Designing a minibinder for an OGFr domain protein

A methionine on one of the target's loops touches more side chains of the starting binder than any other residue in the site. The target is an opioid growth factor receptor (OGFr) conserved domain-containing protein from Pirellulaceae, and the binder has 70 residues. All structures and binding changes here are computed, not measured.

Target sequence: MTSRVVDFYCHEGTDAQGRTVLDMIAMTDSELESHHDIIQWMFPLHETSSVNPDCPLVDEHSAHVLRENIDARQRMHEMITRFGRFLGFELEEEGQFIPDPSLESNRENWHSPMNHNHLRITRVIRSMRLFGFEKEAQAFFDAVSKSAIESQCATERTLAYWKQALEDPVFASIR

Starting binder: SEEYREILKRAIEDNPNISIEEAIAILKSRILHFGDAYELVKIIEKKHPKVFKSKRFQEEFIDLQHEYQP

A model of the two together, with the target as the first chain:
């Protein structure tokens, strides 16, 4: 039996609402901001979510499948590209996240204290590492941390959660 | 329910001297409801900026979110 995360990323399976990975990549900024049940499918983890207990889980076997499957790798790359733009960054060919001057309003959307997107950033970093995107996870962390420091929108506690997501063993639980 | 969220909004808006403990308790009661905790924290920012800006409040809320909404 194939896991739900493998079906979703490799075979165009759907989430609980009938949406595919391609549907989520195609979402507008407004949809990404307002939908609270998608982030666990876009960026799945190895642990359950209290908010969405039916979310798909990445175990060691499914992580191996996702890291080796060419469709899953392409779709995750598109997903991090899309979410990067939502946060105001362009993912460059060399794997860097660069602030896009035309996306200043996108950065402003999460540049407020205790913004719910700060929690999403923790998840995105952890999930990218589960999928084997270590270089991109580092670049994403660097970009969002620099942006958050320059705008003064994030506390040391939030920055510490982002750093922990980058540095902990891939299957660690957040404490 | 939407009624309970409105009761809590008014409790925050009508209380001139909300404590950090009271603010966190209100947010904790809604932490599992999509967007409620976030909407209520915006009201705390507007109506009780000293509570909102306190290091204790911010760290407790950030920890609460990571505990319940990973």
């Amino acid at each position: 039996m194939t896991s739900r995360v493998v079906d979703f990323y490799c075979h165009e399976g759907t989430d609980a609402q009938g949406r595919t990975v391609l549907d989520m990549i195609a979402m507008t900024d407004s949809e990404l901001e307002s939908h609270h049940d998608i982030i666990q499918w876009m960026f799945p983890l190895h642990e359950t979510s209290s908010v969405n207990p039916d979310c798909p889980l990445v175990d060691e076997h499914s992580a191996h499948v996702l890291r080796e499957n060419i469709d899953a790798r392409q779709r995750m790359h598109e997903m991090i590209t899309r979410f990067g733009r939502f946060l105001g960054f362009e993912l460059e060919e060399e794997g860097q996240f660069i602030p896009d001057p035309s996306l200043e309003s996108n950065r402003e959307n999460w540049h407020s204290p205790m913004n719910h997107n700060h929690l999403r950033i923790t998840r995105v970093i952890r999930s990218m590492r589960l999928f084997g995107f270590e270089k991109e996870a580092q670049a994403f962390f660097d970009a969002v941390s620099k942006s958050a420091i320059e705008s003064q929108c994030a506390t040391e506690r939030t920055l510490a959660y982002w750093k922990q997501a980058l540095e902990d063993p891939v299957f660690a639980s957040i404490r | 329910s939407e009624e309970y969220r409105e009761i809590l909004k008014r409790a925050i808006e009508d209380n001139p001297n909300i404590s950090i403990e009271e603010a966190i308790a209100i947010l904790k009661s809604r932490i599992l409801h999509f967007g409620d905790a976030y909407e209520l924290v915006k009201i705390i920012e507007k109506k009780h900026p000293k509570v909102f800006k306190s290091k204790r409040f911010q760290e407790e809320f950030i920890d609460l979110q990571h505990e319940y909404q990973p």

Target residues are always labelled as such; all others are the binder's. At the start, F52, F57, Q58, F61 and I62 surround that methionine, target M114, while binder helix 5 also reaches target L119, T122, R157 and Y161. Each design mutates the running best, initially the starting binder.

1. Q: Is F34R+E59D+P70L worth pursuing for binding? A: Yes, it is predicted to bind better and becomes the running best. Loop residue F34 only rests against target H36, whereas arginine hydrogen-bonds to target H36 and H116. D59 gives up a salt bridge to target R157, and terminal L70 loses a backbone hydrogen bond to target R123, which bonds to Q69 instead. The new polar contacts may outweigh these losses, but no mutation is tested alone.

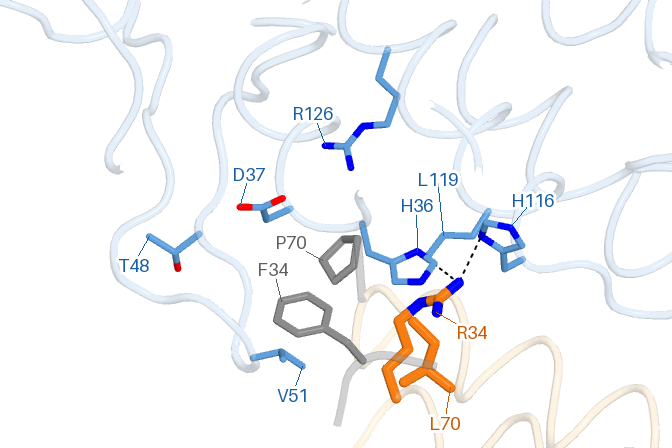
F34R and P70L, with old side chains gray and new ones orange, near target H36, H116 and L119 in blue. Only one of the repeated predictions is pictured each time, with dashes for its possible hydrogen bonds; the text follows the consensus of the predictions, so the two can differ.

2. Q: Any binding penalty from F57M+D63E? A: Yes, a large predicted penalty. In helix 5, residue 57 only grazes target M114 either way, and E63 keeps aspartate's bonds to target R157 and Y161. However, I62 and Q65 lose contacts with target M114, so the pair may nudge the helix out of position.

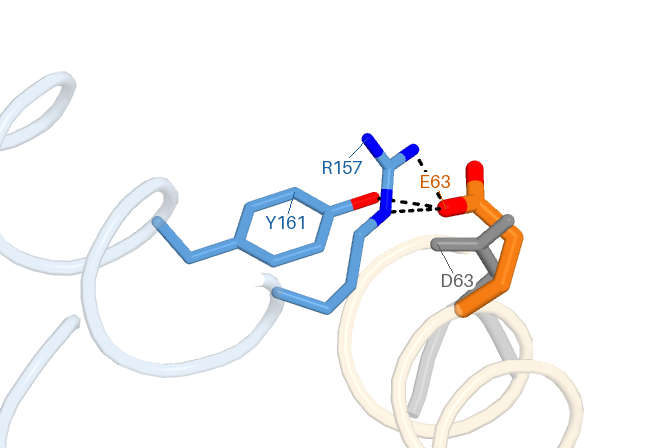
D63E beside target R157 and Y161.

3. Q: Would D63F+H66R outcompete the running best for the target? A: No, it is predicted to lose by a wide margin. F63 forfeits the salt bridge to target R157 and the hydrogen bond to target Y161. R66 still lies against target L119 and Y161 but lacks histidine's hydrogen bond to target T122. Either mutation could be responsible.

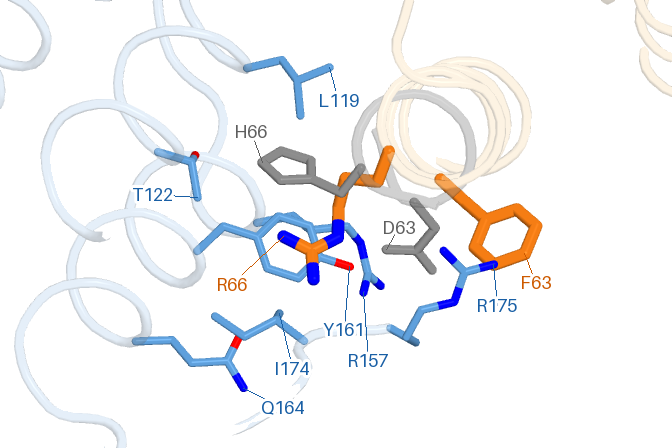
H66R and D63F with target L119, T122, R157 and Y161.

4. Q: Is F61I+H66L predicted to strengthen or weaken binding? A: It is predicted to weaken it greatly. The design replaces the ring touching target M114 and the histidine bonded to target T122 with aliphatic side chains. The binder cannot be placed reliably, so its new contacts are unknown.

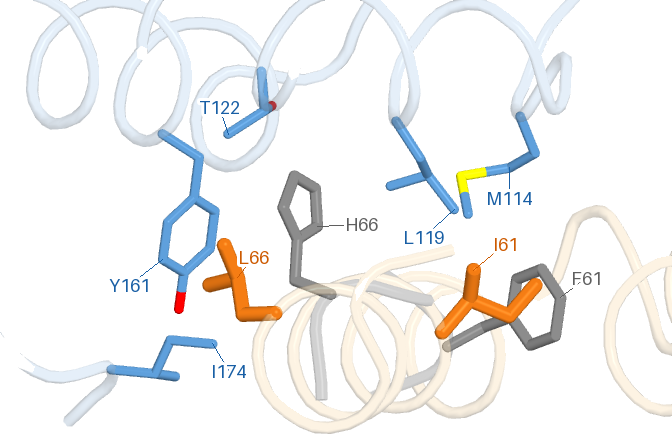
H66L and F61I with target M114, L119, T122 and Y161.

5. Q: Does Y38E+D63H make the binder bind better? A: No, predicted binding stays about the same, and the running best stands. In helix 3, E38 keeps tyrosine's contact with target H116 and adds a hydrogen bond. H63 loses the salt bridge to target R157 but still bonds to target Y161. That bridge may be dispensable, or E38 may compensate.

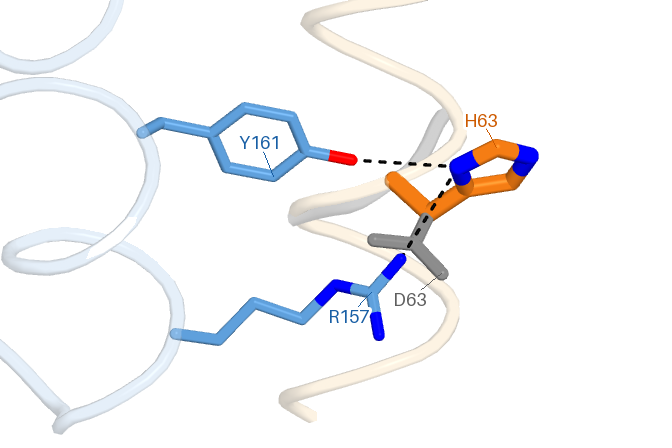
D63H beside target R157 and Y161.

6. Q: How would binding shift with I62V+L70N? A: It is expected to hold steady, so neither mutation is kept. The smaller valine preserves isoleucine's contacts with target M114, R157 and Y161. N70 makes hydrogen bonds to target E47, S49 and R123 that leucine lacks, but R34 loses its own, perhaps cancelling the gain.

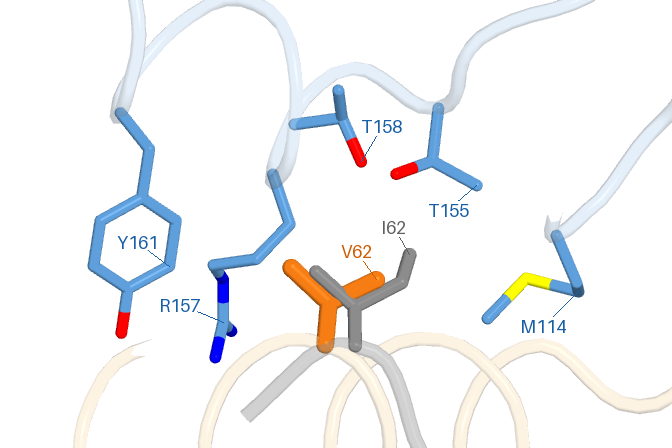
I62V among target M114, R157 and Y161.

7. Q: Is F61M+L70F worth pursuing for binding? A: No, it is predicted to bind worse. Where L70 just brushes target L119, F70 nestles among target L45, L119, T122, R123 and I174, and M61 still touches target M114. Losing the F61 ring, or R34's hydrogen bonds, may cost more than the added packing returns.

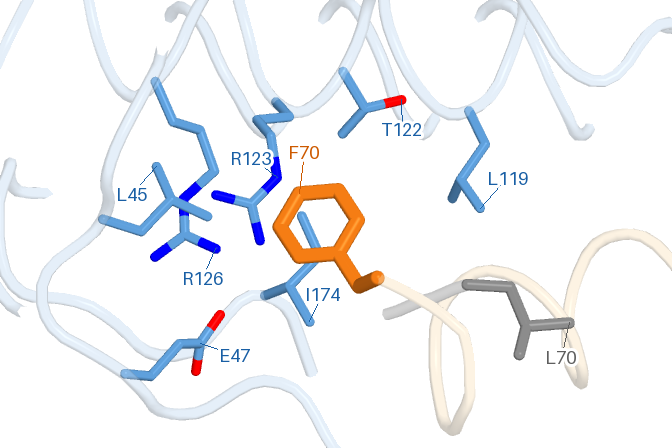
L70F near target L45, L119, R123 and I174, with the old binder laid onto the new pose.

8. Q: Any binding penalty from Q58Y+L70A? A: Yes, a penalty is predicted. In helix 5, Y58 keeps glutamine's contact with target M114 and adds hydrogen bonds to target T158 and the target T155 backbone. A70 trades a glancing contact with target L119 for a backbone bond to target R123. R34 loses its hydrogen bonds, but it does so harmlessly in design 6, so the contacts leave this result unexplained.

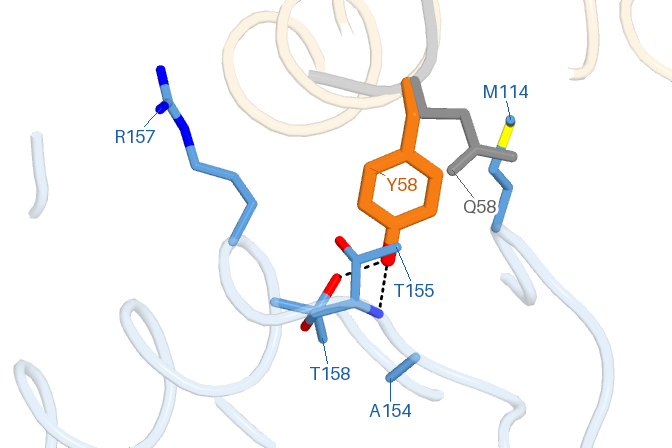
Q58Y beside target M114, T155 and T158.

9. Q: Would V41L+Q69M outcompete the running best? A: Yes, the prediction suggests it would, and both mutations carry forward. From helix 3, the longer leucine settles against target M114, which valine hardly reaches. At the end of helix 5, M69 exchanges glutamine's contacts with target S49, L119 and R123 for target V51. R34 moves from the target histidines to target P53, and L70 reaches target L45. Better hydrophobic packing plausibly outweighs the lost hydrogen bonds.

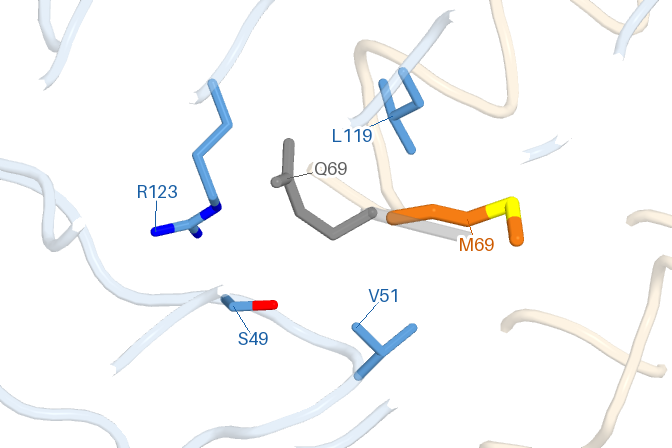
Q69M with target S49, V51, L119 and R123.

10. Q: Is Y38W+H66F predicted to strengthen or weaken binding? A: It is predicted to weaken it sharply. W38 extends tyrosine's contact with target H116 to target N115 and L119. F66 keeps histidine's neighbours, but its ring cannot hydrogen-bond to target T122. That missing bond is a likely cause, though tryptophan's bulk may contribute.

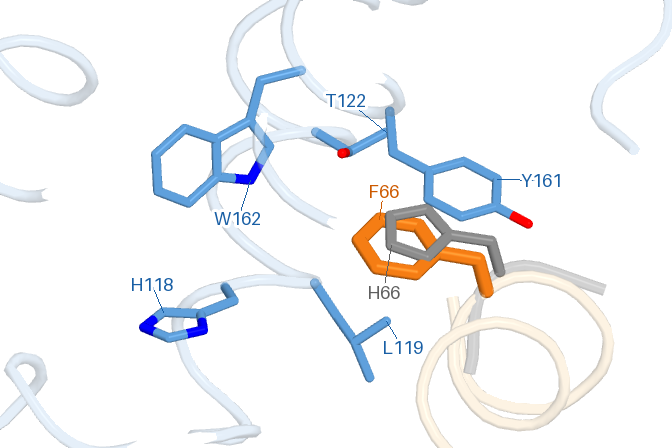
H66F among target L119, T122 and Y161.

11. Q: Does M69P+L70P make the binder bind better? A: No, predicted binding falls. P69 leaves target V51 and only skims the nearby loop. P70 keeps the backbone hydrogen bonds and the contact with target L119, but sheds the packing L70 now has against target L45, T122, R123 and R126. Two short, rigid prolines probably cover this surface poorly.

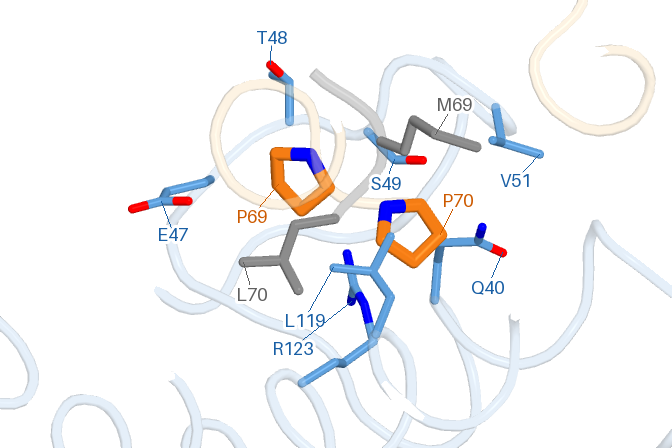
L70P and M69P near target S49, V51, L119 and R123.

12. Q: How would binding shift with Y38H+H66S? A: It is expected to weaken. H38 has no lasting contact where tyrosine touches target H116. S66 reaches target Y161 but neither target L119 nor T122, which suggests that a polar group here also needs sufficient reach.

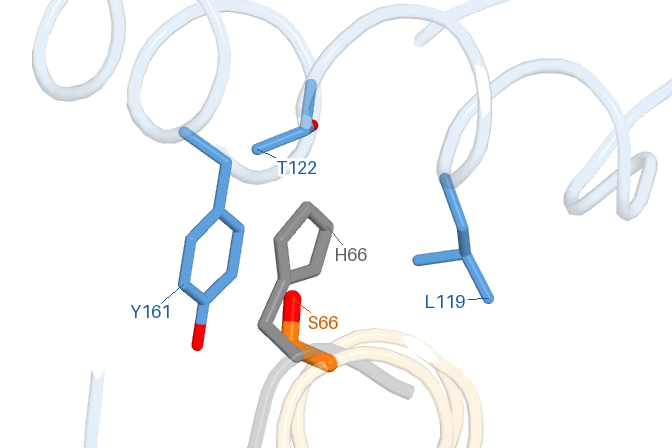
H66S with target L119, T122 and Y161.

13. Q: Is Y38F+M69L worth pursuing? A: Not for binding, which is predicted to be about unchanged, so the running best stays. F38 lets go of target H116, and L69 switches from target V51 to target L119. The contact at 38 therefore seems expendable, and 69 appears to accept another flexible hydrophobic residue.

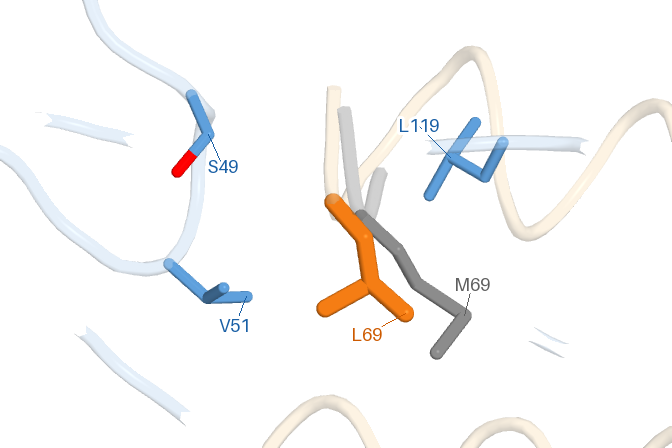
M69L near target S49, V51 and L119.

14. Q: Any binding penalty from D36N+Q65V? A: None; the prediction is a bonus, and this becomes the running best. Loop residue D36 has no stable contact, and neutral N36 only grazes target H36. In helix 5, V65 lies against target L119 as glutamine does. Meanwhile Y38 gains target N115, and Y68 packs against target S50 with a hydrogen bond between their backbones. Valine may suit its leucine neighbour better, but removing the charge at 36 could also matter.

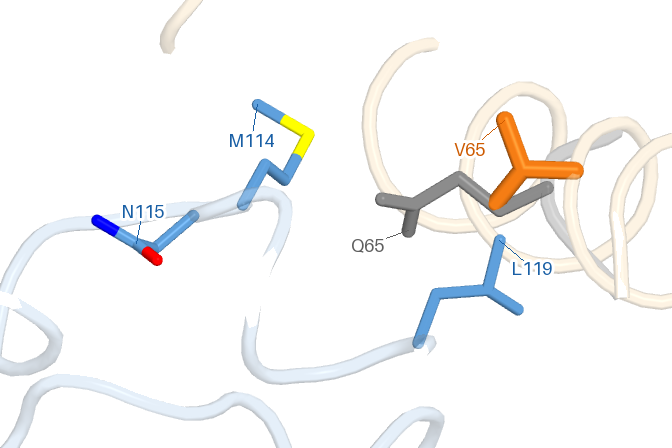
Q65V beside target M114, N115 and L119.

15. Q: Would I31Y+R34Y+D59E outcompete the running best? A: No, it is predicted to lose. Neither tyrosine finds a steady partner, whereas I31 in helix 2 brushes target V51 and R34 rests on target P53. The longer E59 restores the salt bridge to target R157, apparently without offsetting those losses.

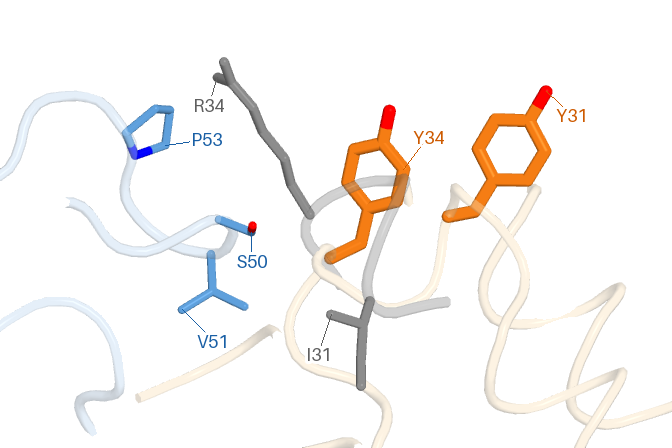
R34Y and I31Y near target S50, V51 and P53.

16. Q: Is L41M+I62Y+V65L predicted to strengthen or weaken binding? A: It is predicted to weaken it. M41 and L65 keep their respective partners, target M114 and L119. Y62 hydrogen-bonds to target H118 and the target M114 backbone but gives up isoleucine's packing with target T155, R157 and Y161. Y68 also leaves target S50, so the larger side chains may displace helix 5.

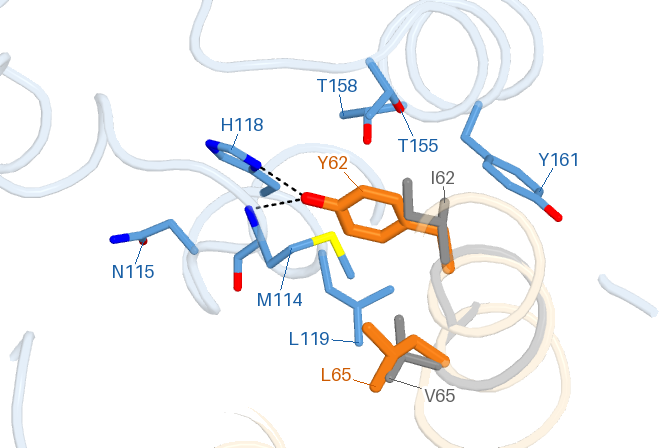
I62Y and V65L among target M114, H118, L119 and Y161.

The overall best is design 14, which carries F34R+D36N+V41L+E59D+Q65V+Q69M+P70L. Its interface is confidently modelled, and it is predicted to bind far better than the starting binder.

Final binder: SEEYREILKRAIEDNPNISIEEAIAILKSRILHRGNAYELLKIIEKKHPKVFKSKRFQDEFIDLVHEYML

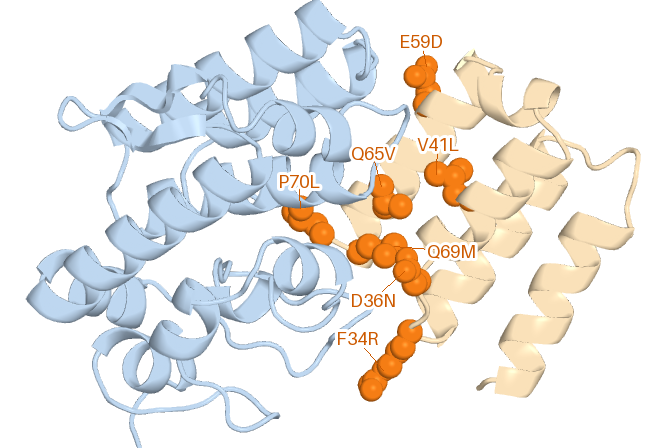
The final complex, with the target pale blue, the binder pale orange and side chains that differ from the start as orange spheres.

What does this target want from a binder? Since mutations always come in groups here, single-position lessons are inferences. The predictions favor a largely hydrophobic collar around target M114, built from L41, F52, F57, F61 and I62, with valine tolerated at 62. They favor histidine at 66, which both packs and hydrogen-bonds to target T122; every design replacing it fares worse. At 63 they favor aspartate, or possibly histidine, bonded to target Y161. Toward the C-terminus they favor aliphatic side chains at 65, 69 and 70 to cover target L119, V51 and L45, alongside backbone hydrogen bonds to target S49, S50 and R123.

The predictions disfavor designs with a pair of terminal prolines, tyrosine at 58 or 62, tyrosines at 31 and 34, glutamate or phenylalanine at 63, or no aromatic ring at 61. Extra contacts or an added salt bridge do not by themselves promise stronger predicted binding.